User: The target is a UPF0033 domain-containing protein from Aquificota, possibly just one domain of it: MGRVIRLDVRDMEPPQPLVEISRRLGELEEGDRLEVLGSRPFVNLIPRLEELGFKYSIEEVEEGYLLTVER

The starting minibinder is: SEKEKEKKERVIKILQMHIDLIEAVINDKKENNKPLSDEIIKLYKKLVKKFKKYEKSEEVNEEEFDQLFDLFGELLLLFKEIDPEYAEYFGFEY

Folding the sequences together gives this model.
């Protein structure tokens, strides 16, 4: 069973969220799961996730938006 | 070592995608007679040079990986300061 990597980008100033999410995507191994909590619904990230072949979901939660990414 | 090769290929794909977007903005600015500063162009060339070195390396180097993303972040921060209008193009705003 892989790792669950949790990242909170709500207090980061752009472009830092993109940089850190991209870094974690590069580290994500098969079986790993990346969970990102953000203030916005990750709309601009979706085409990149799809082009790179990641599985993802985005859910509105009380604290903001939760992006989940798997390989 | 197959696992390390797969990671390297994924990192290359991620960074190449972002580098292509940066290059597109640079070219768009030139075509519109609003070329970006020498500082941005120098940093872009530095990123491309390090990226090509990373591509050629047989070994996965975590320090080189971190340096690439740090440089990518530095370049994007300069873009935001000079042309915040392009923030959405790069997906700076997630």
């Amino acid at each position: 069973m892989g790792r669950v990597i949790r990242l909170d980008v709500r207090d980061m100033e752009p472009p830092q969220p993109l940089v850190e999410i991209s870094r974690r995507l590069g580290e994500l191994e098969e079986g790993d799961r990346l969970e990102v909590l953000g203030s916005r619904p990750f709309v601009n990230l979706i085409p990149r996730l799809e082009e790179l072949g990641f599985k993802y979901s985005i859910e509105e939660v009380e604290e903001g938006y939760l992006l989940t990414v798997e390989r | 070592s197959e696992k390390e090769k797969e990671k390297k290929e994924r990192v290359i794909k991620i960074l190449q995608m972002h580098i292509d977007l940066i290059e597109a903005v640079i070219n768009d600015k030139k075509e519109n007679n609003k070329p970006l500063s020498d500082e941005i162009i120098k940093l872009y060339k530095k990123l491309v040079k390090k990226f090509k070195k990373y591509e050629k390396s047989e070994e996965v180097n975590e320090e080189e990986f971190d340096q690439l993303f740090d440089l990518f972040g530095e370049l994007l921060l300069l873009f935001k300061e000079i042309d915040p209008e392009y923030a959405e193009y790069f997906g700076f705003e997630y």

Where does it sit?

Reply: Binder helices 1 and 3 lie against a helical face that includes target Leu18, Ser22, Arg23 and Leu52. The start of helix 1 reaches target Glu29 and Arg71, while the binder's tail ends with Tyr94 among target Val9, Pro17 and Phe42. All structures and outcomes here are computed by a prediction model, so real binding may differ.

User: The first trial is F72M/E93R. Binder Phe72 rests on target Val19, and Glu93 pairs with target Arg40 and hydrogen-bonds through its backbone to Asn44. What happens?

Reply: The predicted effect is neutral, so the baseline stays. Met72 only grazes target Ser22, and Arg93 brushes Pro14 and Arg40. Binder Leu77 settles onto target Pro15, perhaps offsetting the losses.

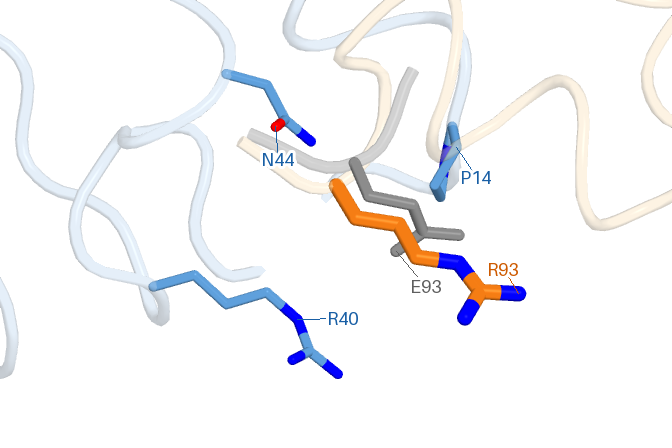
E93R near target Pro14, Arg40 and Asn44, with the old side chain gray, the new one orange and target residues blue. Throughout, dashed lines are the polar contacts of just the one model drawn; a bond that most other predictions lack is treated as absent in the text.

User: What about R10I? Binder Arg10 lies against target Phe54 and Arg71 and hydrogen-bonds to the Leu28 backbone.

Reply: The predicted effect is positive, and R10I enters the baseline. Ile10 gives up the hydrogen bond but still contacts Phe54 and Arg71. Removing a positive charge beside Arg71 probably helps.

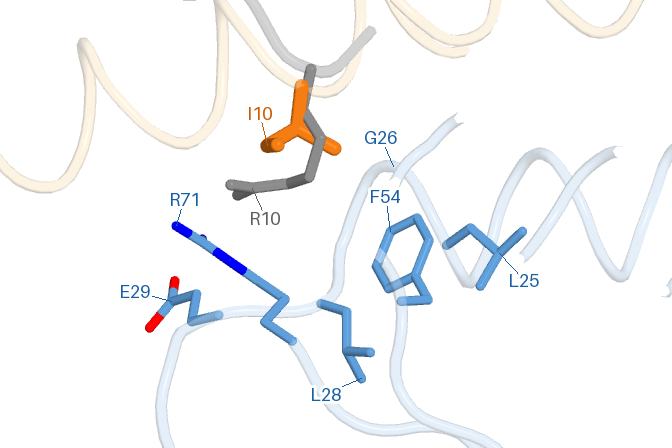
R10I with target Leu28, Phe54 and Arg71.

User: Next is K13M, in helix 1, where the lysine just brushes target Leu52.

Reply: It has a strongly negative predicted effect and is dropped. The model cannot place the binder with confidence, which so faint an original contact doesn't explain.

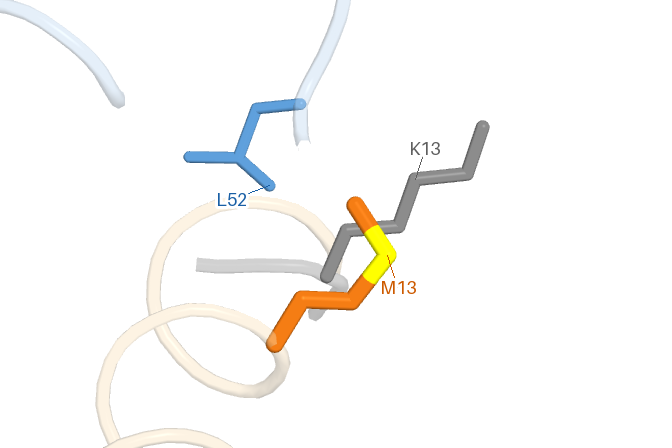
K13M beside target Leu52.

User: And K80Q? Binder Lys80, in helix 3, leans on target Pro14 and hydrogen-bonds to its backbone.

Reply: The prediction is essentially unchanged, and Lys80 stays. Glutamine makes the same contacts, suggesting that they need a long hydrogen-bond donor more than a charge.

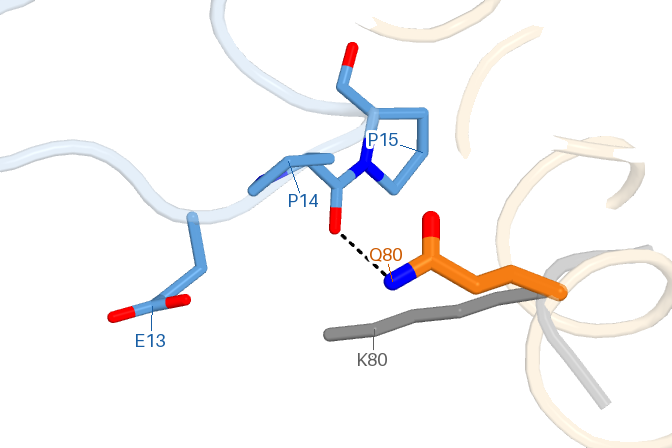
K80Q near target Glu13, Pro14 and Pro15.

User: L77F enlarges a helix 3 residue that lightly touches target Pro15. Does that matter?

Reply: The predicted effect is neutral, so leucine remains. Phe77 lies against target Pro15 and Gln16, but the extra contact brings no evident benefit.

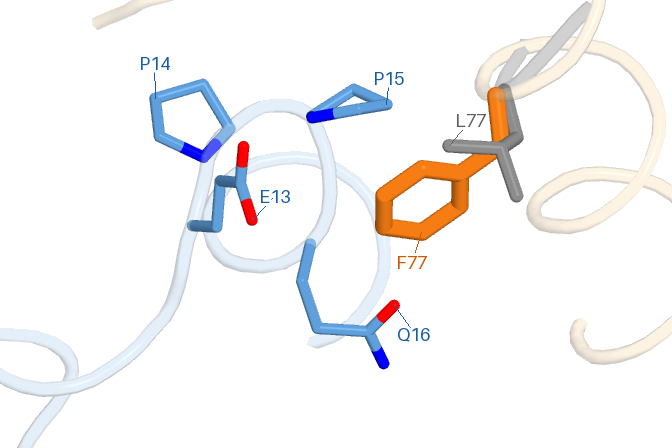
L77F with target Pro15 and Gln16.

User: How about I10R/M17F? Binder Ile10 contacts target Phe54 and Arg71, and Met17 contacts Arg48 and Leu52.

Reply: Here the predicted effect is negative, and neither is kept. Arg10 again sits near the like-charged Arg71, while Phe17 touches target Arg48 and Glu51. Salt bridges from binder Glu6 and Lys7 disappear. The earlier comparison at position 10 implicates arginine, leaving the role of Phe17 uncertain.

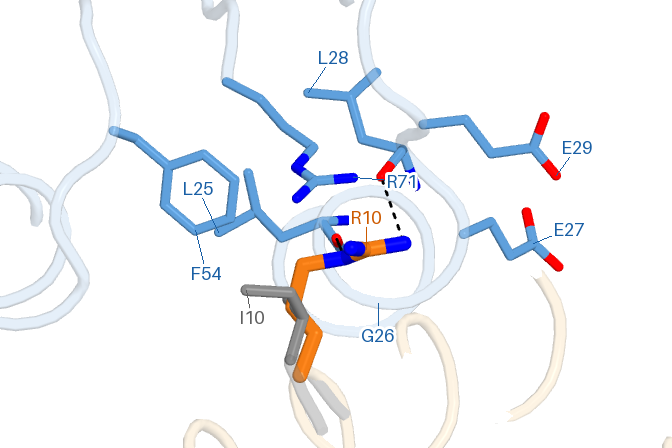
I10R near target Leu28, Phe54 and Arg71.

User: Then K7I/H18F. Binder Lys7 touches target Glu27 and pairs with Glu29, while His18 grazes target Leu18, Ser22 and Arg48.

Reply: The predicted effect is strongly negative, and the pair is discarded. No reliable pose emerges. Losing the lysine's salt bridge could matter, but this trial cannot separate the mutations.

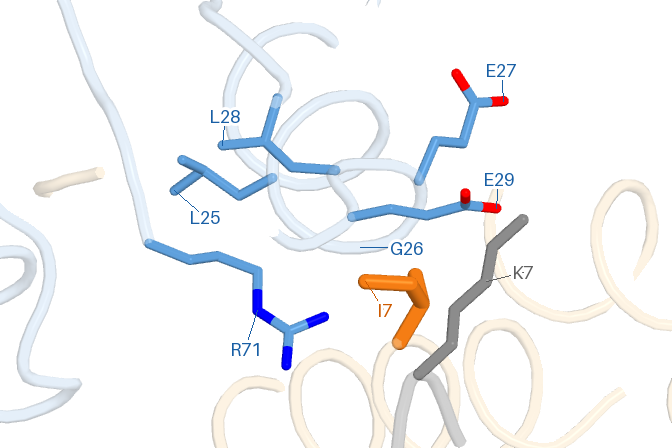
K7I near target Glu27 and Glu29, with the variant laid onto the earlier pose.

User: What does E88R do? Binder Glu88, in helix 4, has no lasting contact with the target.

Reply: Its predicted effect is neutral, and the baseline holds. Arg88 only skims target Asn44, so the charge here seems unimportant.

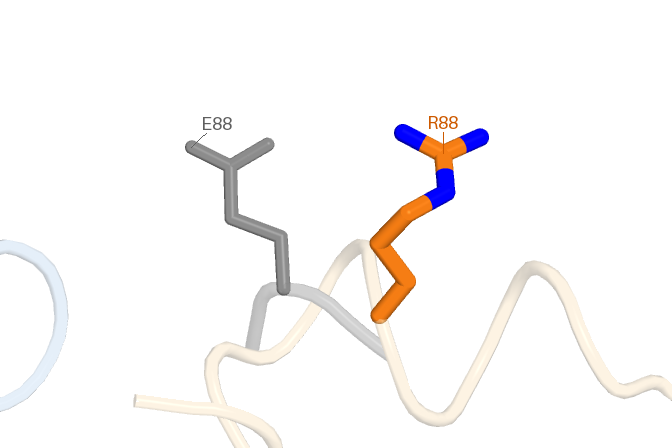
E88R, with the old binder laid onto the new pose and no target residue close enough to draw.

User: In I14V/G73L, binder Ile14 sits on target Leu25 and Leu52, and Gly73 is in faint contact with Pro15 and Val19. What follows?

Reply: No real change is predicted, and neither mutation is carried forward. Val14 contacts target Ser22 and Leu52, while Leu73 fills in against Pro15 and Val19. A loss and a gain may cancel, or both may be minor.

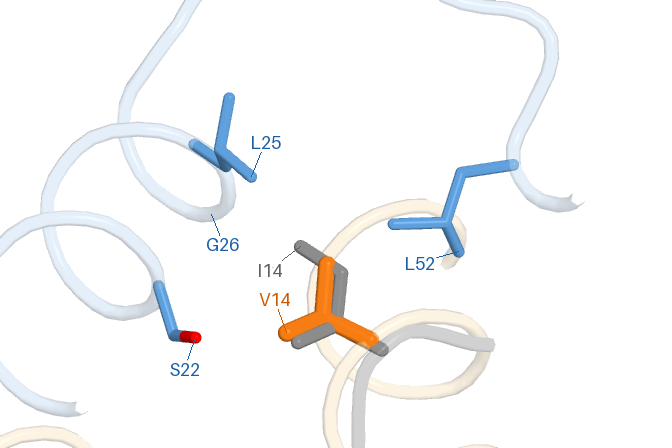
I14V among target Ser22, Leu25 and Leu52.

User: K3E reverses a charge at the start of helix 1, where the lysine forms a salt bridge with target Glu29.

Reply: The predicted effect is large and positive, so K3E joins the baseline. Glu3 pairs with target Arg71 and hydrogen-bonds to the Glu30 backbone. These contacts apparently outweigh having a like charge beside Glu29.

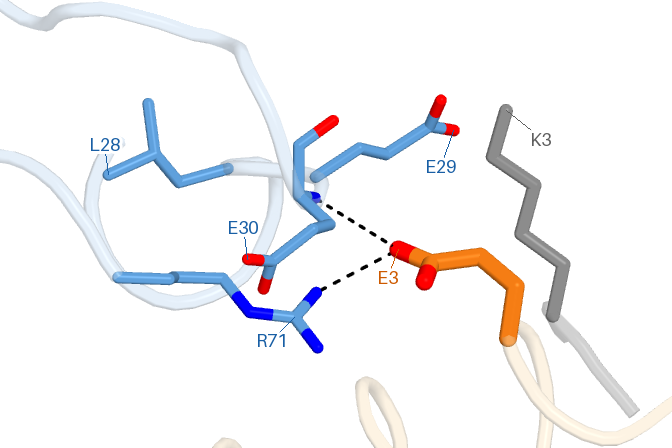
K3E with target Glu29, Glu30 and Arg71.

User: And F69Y? Binder Phe69, in helix 3, lies over target Ser22 and Arg23.

Reply: That gives a strongly negative predicted effect, and Phe69 stays. Tyr69 keeps those contacts and hydrogen-bonds to the Ser22 backbone, but binder His18 and Phe90 lose hydrogen bonds to target Arg48. The added hydroxyl may disturb the surrounding fit.

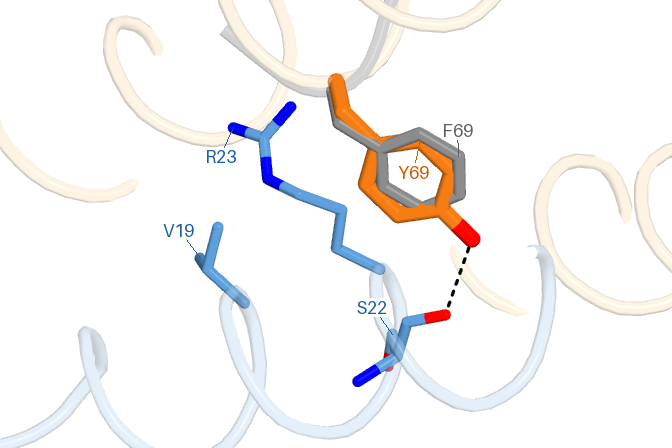
F69Y near target Val19, Ser22 and Arg23.

User: Next comes D66N/E93D. Binder Asp66 pairs with target Arg23 but is also near Glu27. Glu93 pairs with target Arg40 and has its backbone bond to Asn44.

Reply: The predicted effect is positive, and both enter the baseline. Asn66 hydrogen-bonds to Arg23 without a charge to repel Glu27. The shorter Asp93 keeps its partners and adds target Pro14, while binder Tyr94 gains a hydrogen bond to Ser39. Either mutation could be responsible.

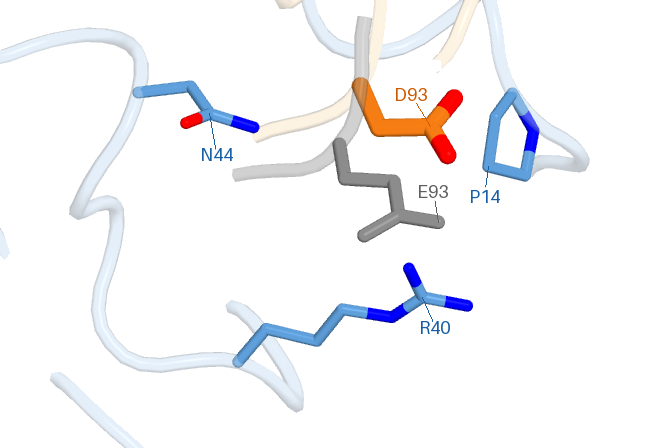
E93D with target Pro14, Arg40 and Asn44.

User: What about F92Y, in the tail, where the phenylalanine rests on target Leu18?

Reply: Its predicted effect is negative, so it is left out. Tyr92 contacts target Pro14 and Pro15 instead, and binder His18 loses its hydrogen bond to Arg48. A polar hydroxyl may be a poor match for this nonpolar patch.

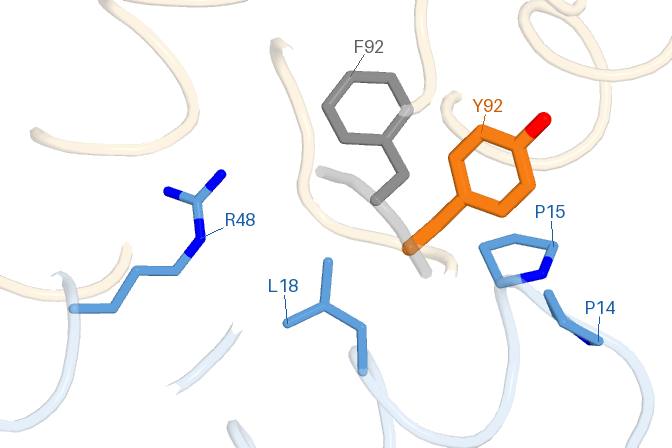
F92Y near target Pro14, Pro15, Leu18 and Arg48.

User: Now I10M/L76E. Binder Ile10 sits against target Phe54 and Arg71, and Leu76 against Pro15.

Reply: The baseline stands, because the predicted effect is strongly negative. The binder has no dependable placement. Putting a charge against the proline ring is a plausible cause, though the more flexible Met10 could also contribute.

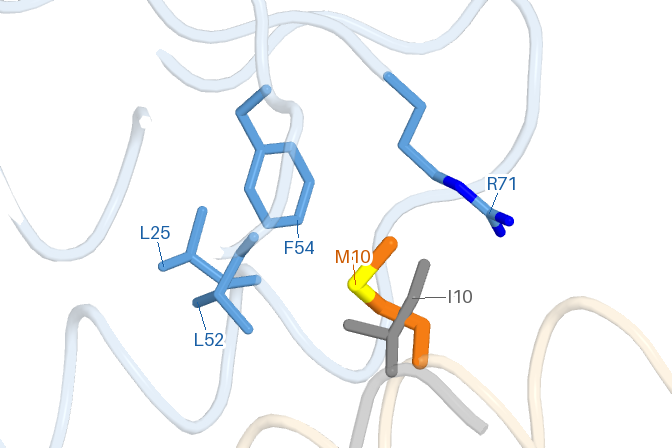
I10M with target Phe54 and Arg71.

User: And L76A/K80R? Binder Leu76 covers target Pro15, while Lys80 now pairs with Glu13 as well as touching Pro14 and bonding to its backbone.

Reply: The predicted effect is large and negative, and neither is retained. Ala76 hardly reaches the prolines, and Arg80 keeps only the Glu13 salt bridge. The binder shifts, and its Glu3 loses target Arg71. A looser hold on the prolines may explain this, without singling out either mutation.

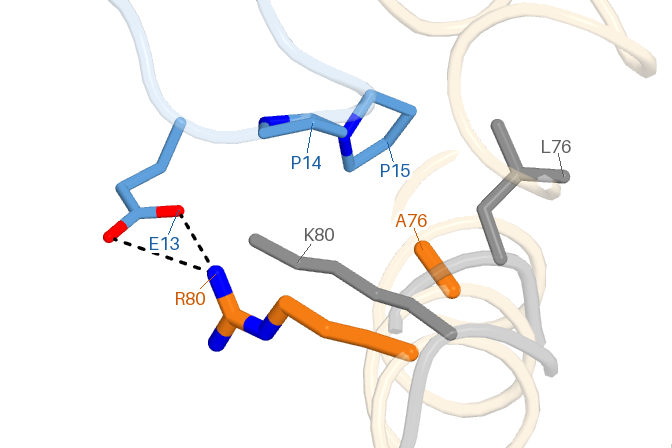
L76A/K80R near target Glu13, Pro14 and Pro15, with the old binder laid onto the new pose.

User: What happens with H18F/F69L? Binder His18 hydrogen-bonds to target Arg48, and Phe69 contacts Ser22 and Arg23.

Reply: The predicted effect is positive, making this the baseline. Phe18 lies on target Leu18, Val19 and Ser22, and Leu69 on Val19, Ser22 and Arg23. The smaller leucine may make room for the new ring. Phe18 is evidently tolerated here, so its earlier showing may reflect K7I or crowding by Phe69.

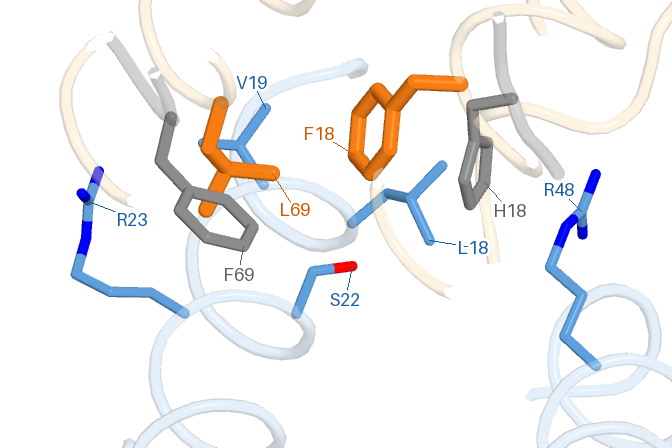
H18F/F69L with target Leu18, Val19, Ser22, Arg23 and Arg48.

User: And S57N, in a binder loop that makes no consistent target contact?

Reply: The predicted effect is neutral, and serine stays. Asn57 doesn't engage the target either.

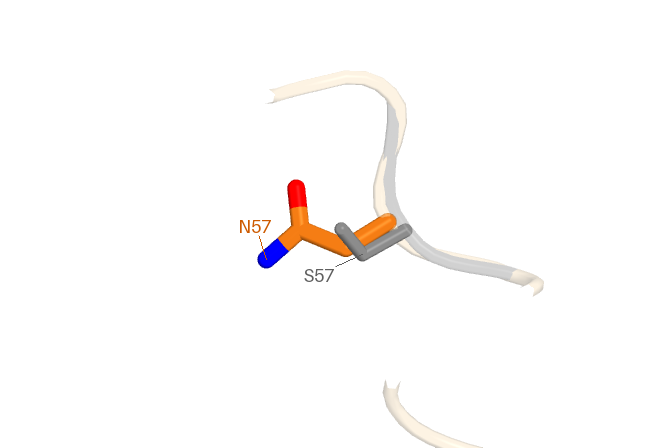
S57N, with no target residue close enough to draw.

User: Which design is best overall?

Reply: The one carrying K3E/R10I/H18F/D66N/F69L/E93D, which is predicted to be far better than the start and has a confidently modelled interface: SEEEKEKKEIVIKILQMFIDLIEAVINDKKENNKPLSDEIIKLYKKLVKKFKKYEKSEEVNEEEFNQLLDLFGELLLLFKEIDPEYAEYFGFDY

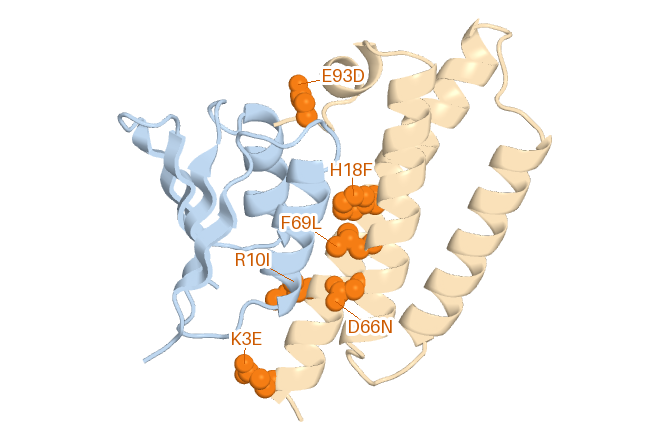
The final complex, with the target pale blue, the binder pale orange and side chains that differ from the start as orange spheres.

User: So what does this target want from a binder?

Reply: Near target Arg71, the predictions favor glutamate at binder position 3 and isoleucine at 10, the clearest individual gains, alongside the retained Glu6. They favor a nonpolar center, with binder Phe18 and Leu69 together over target Val19 and Ser22, and Ile14 on Leu52. At the polar edges, binder Asn66 and Asp93 are favored as a pair, meeting target Arg23 and Arg40.

The best model also keeps binder Leu76 and Phe92 on target Pro15, a hydrogen-bond donor at 80 for the Pro14 backbone, and Tyr94 among target Val9, Pro17 and Phe42, though that tyrosine is never varied.

The predictions argue against arginine at binder position 10, methionine at 13, and tyrosine at 69 or 92. Replacing Lys7, or shrinking or charging Leu76, also looks risky, although that evidence comes only from paired mutations.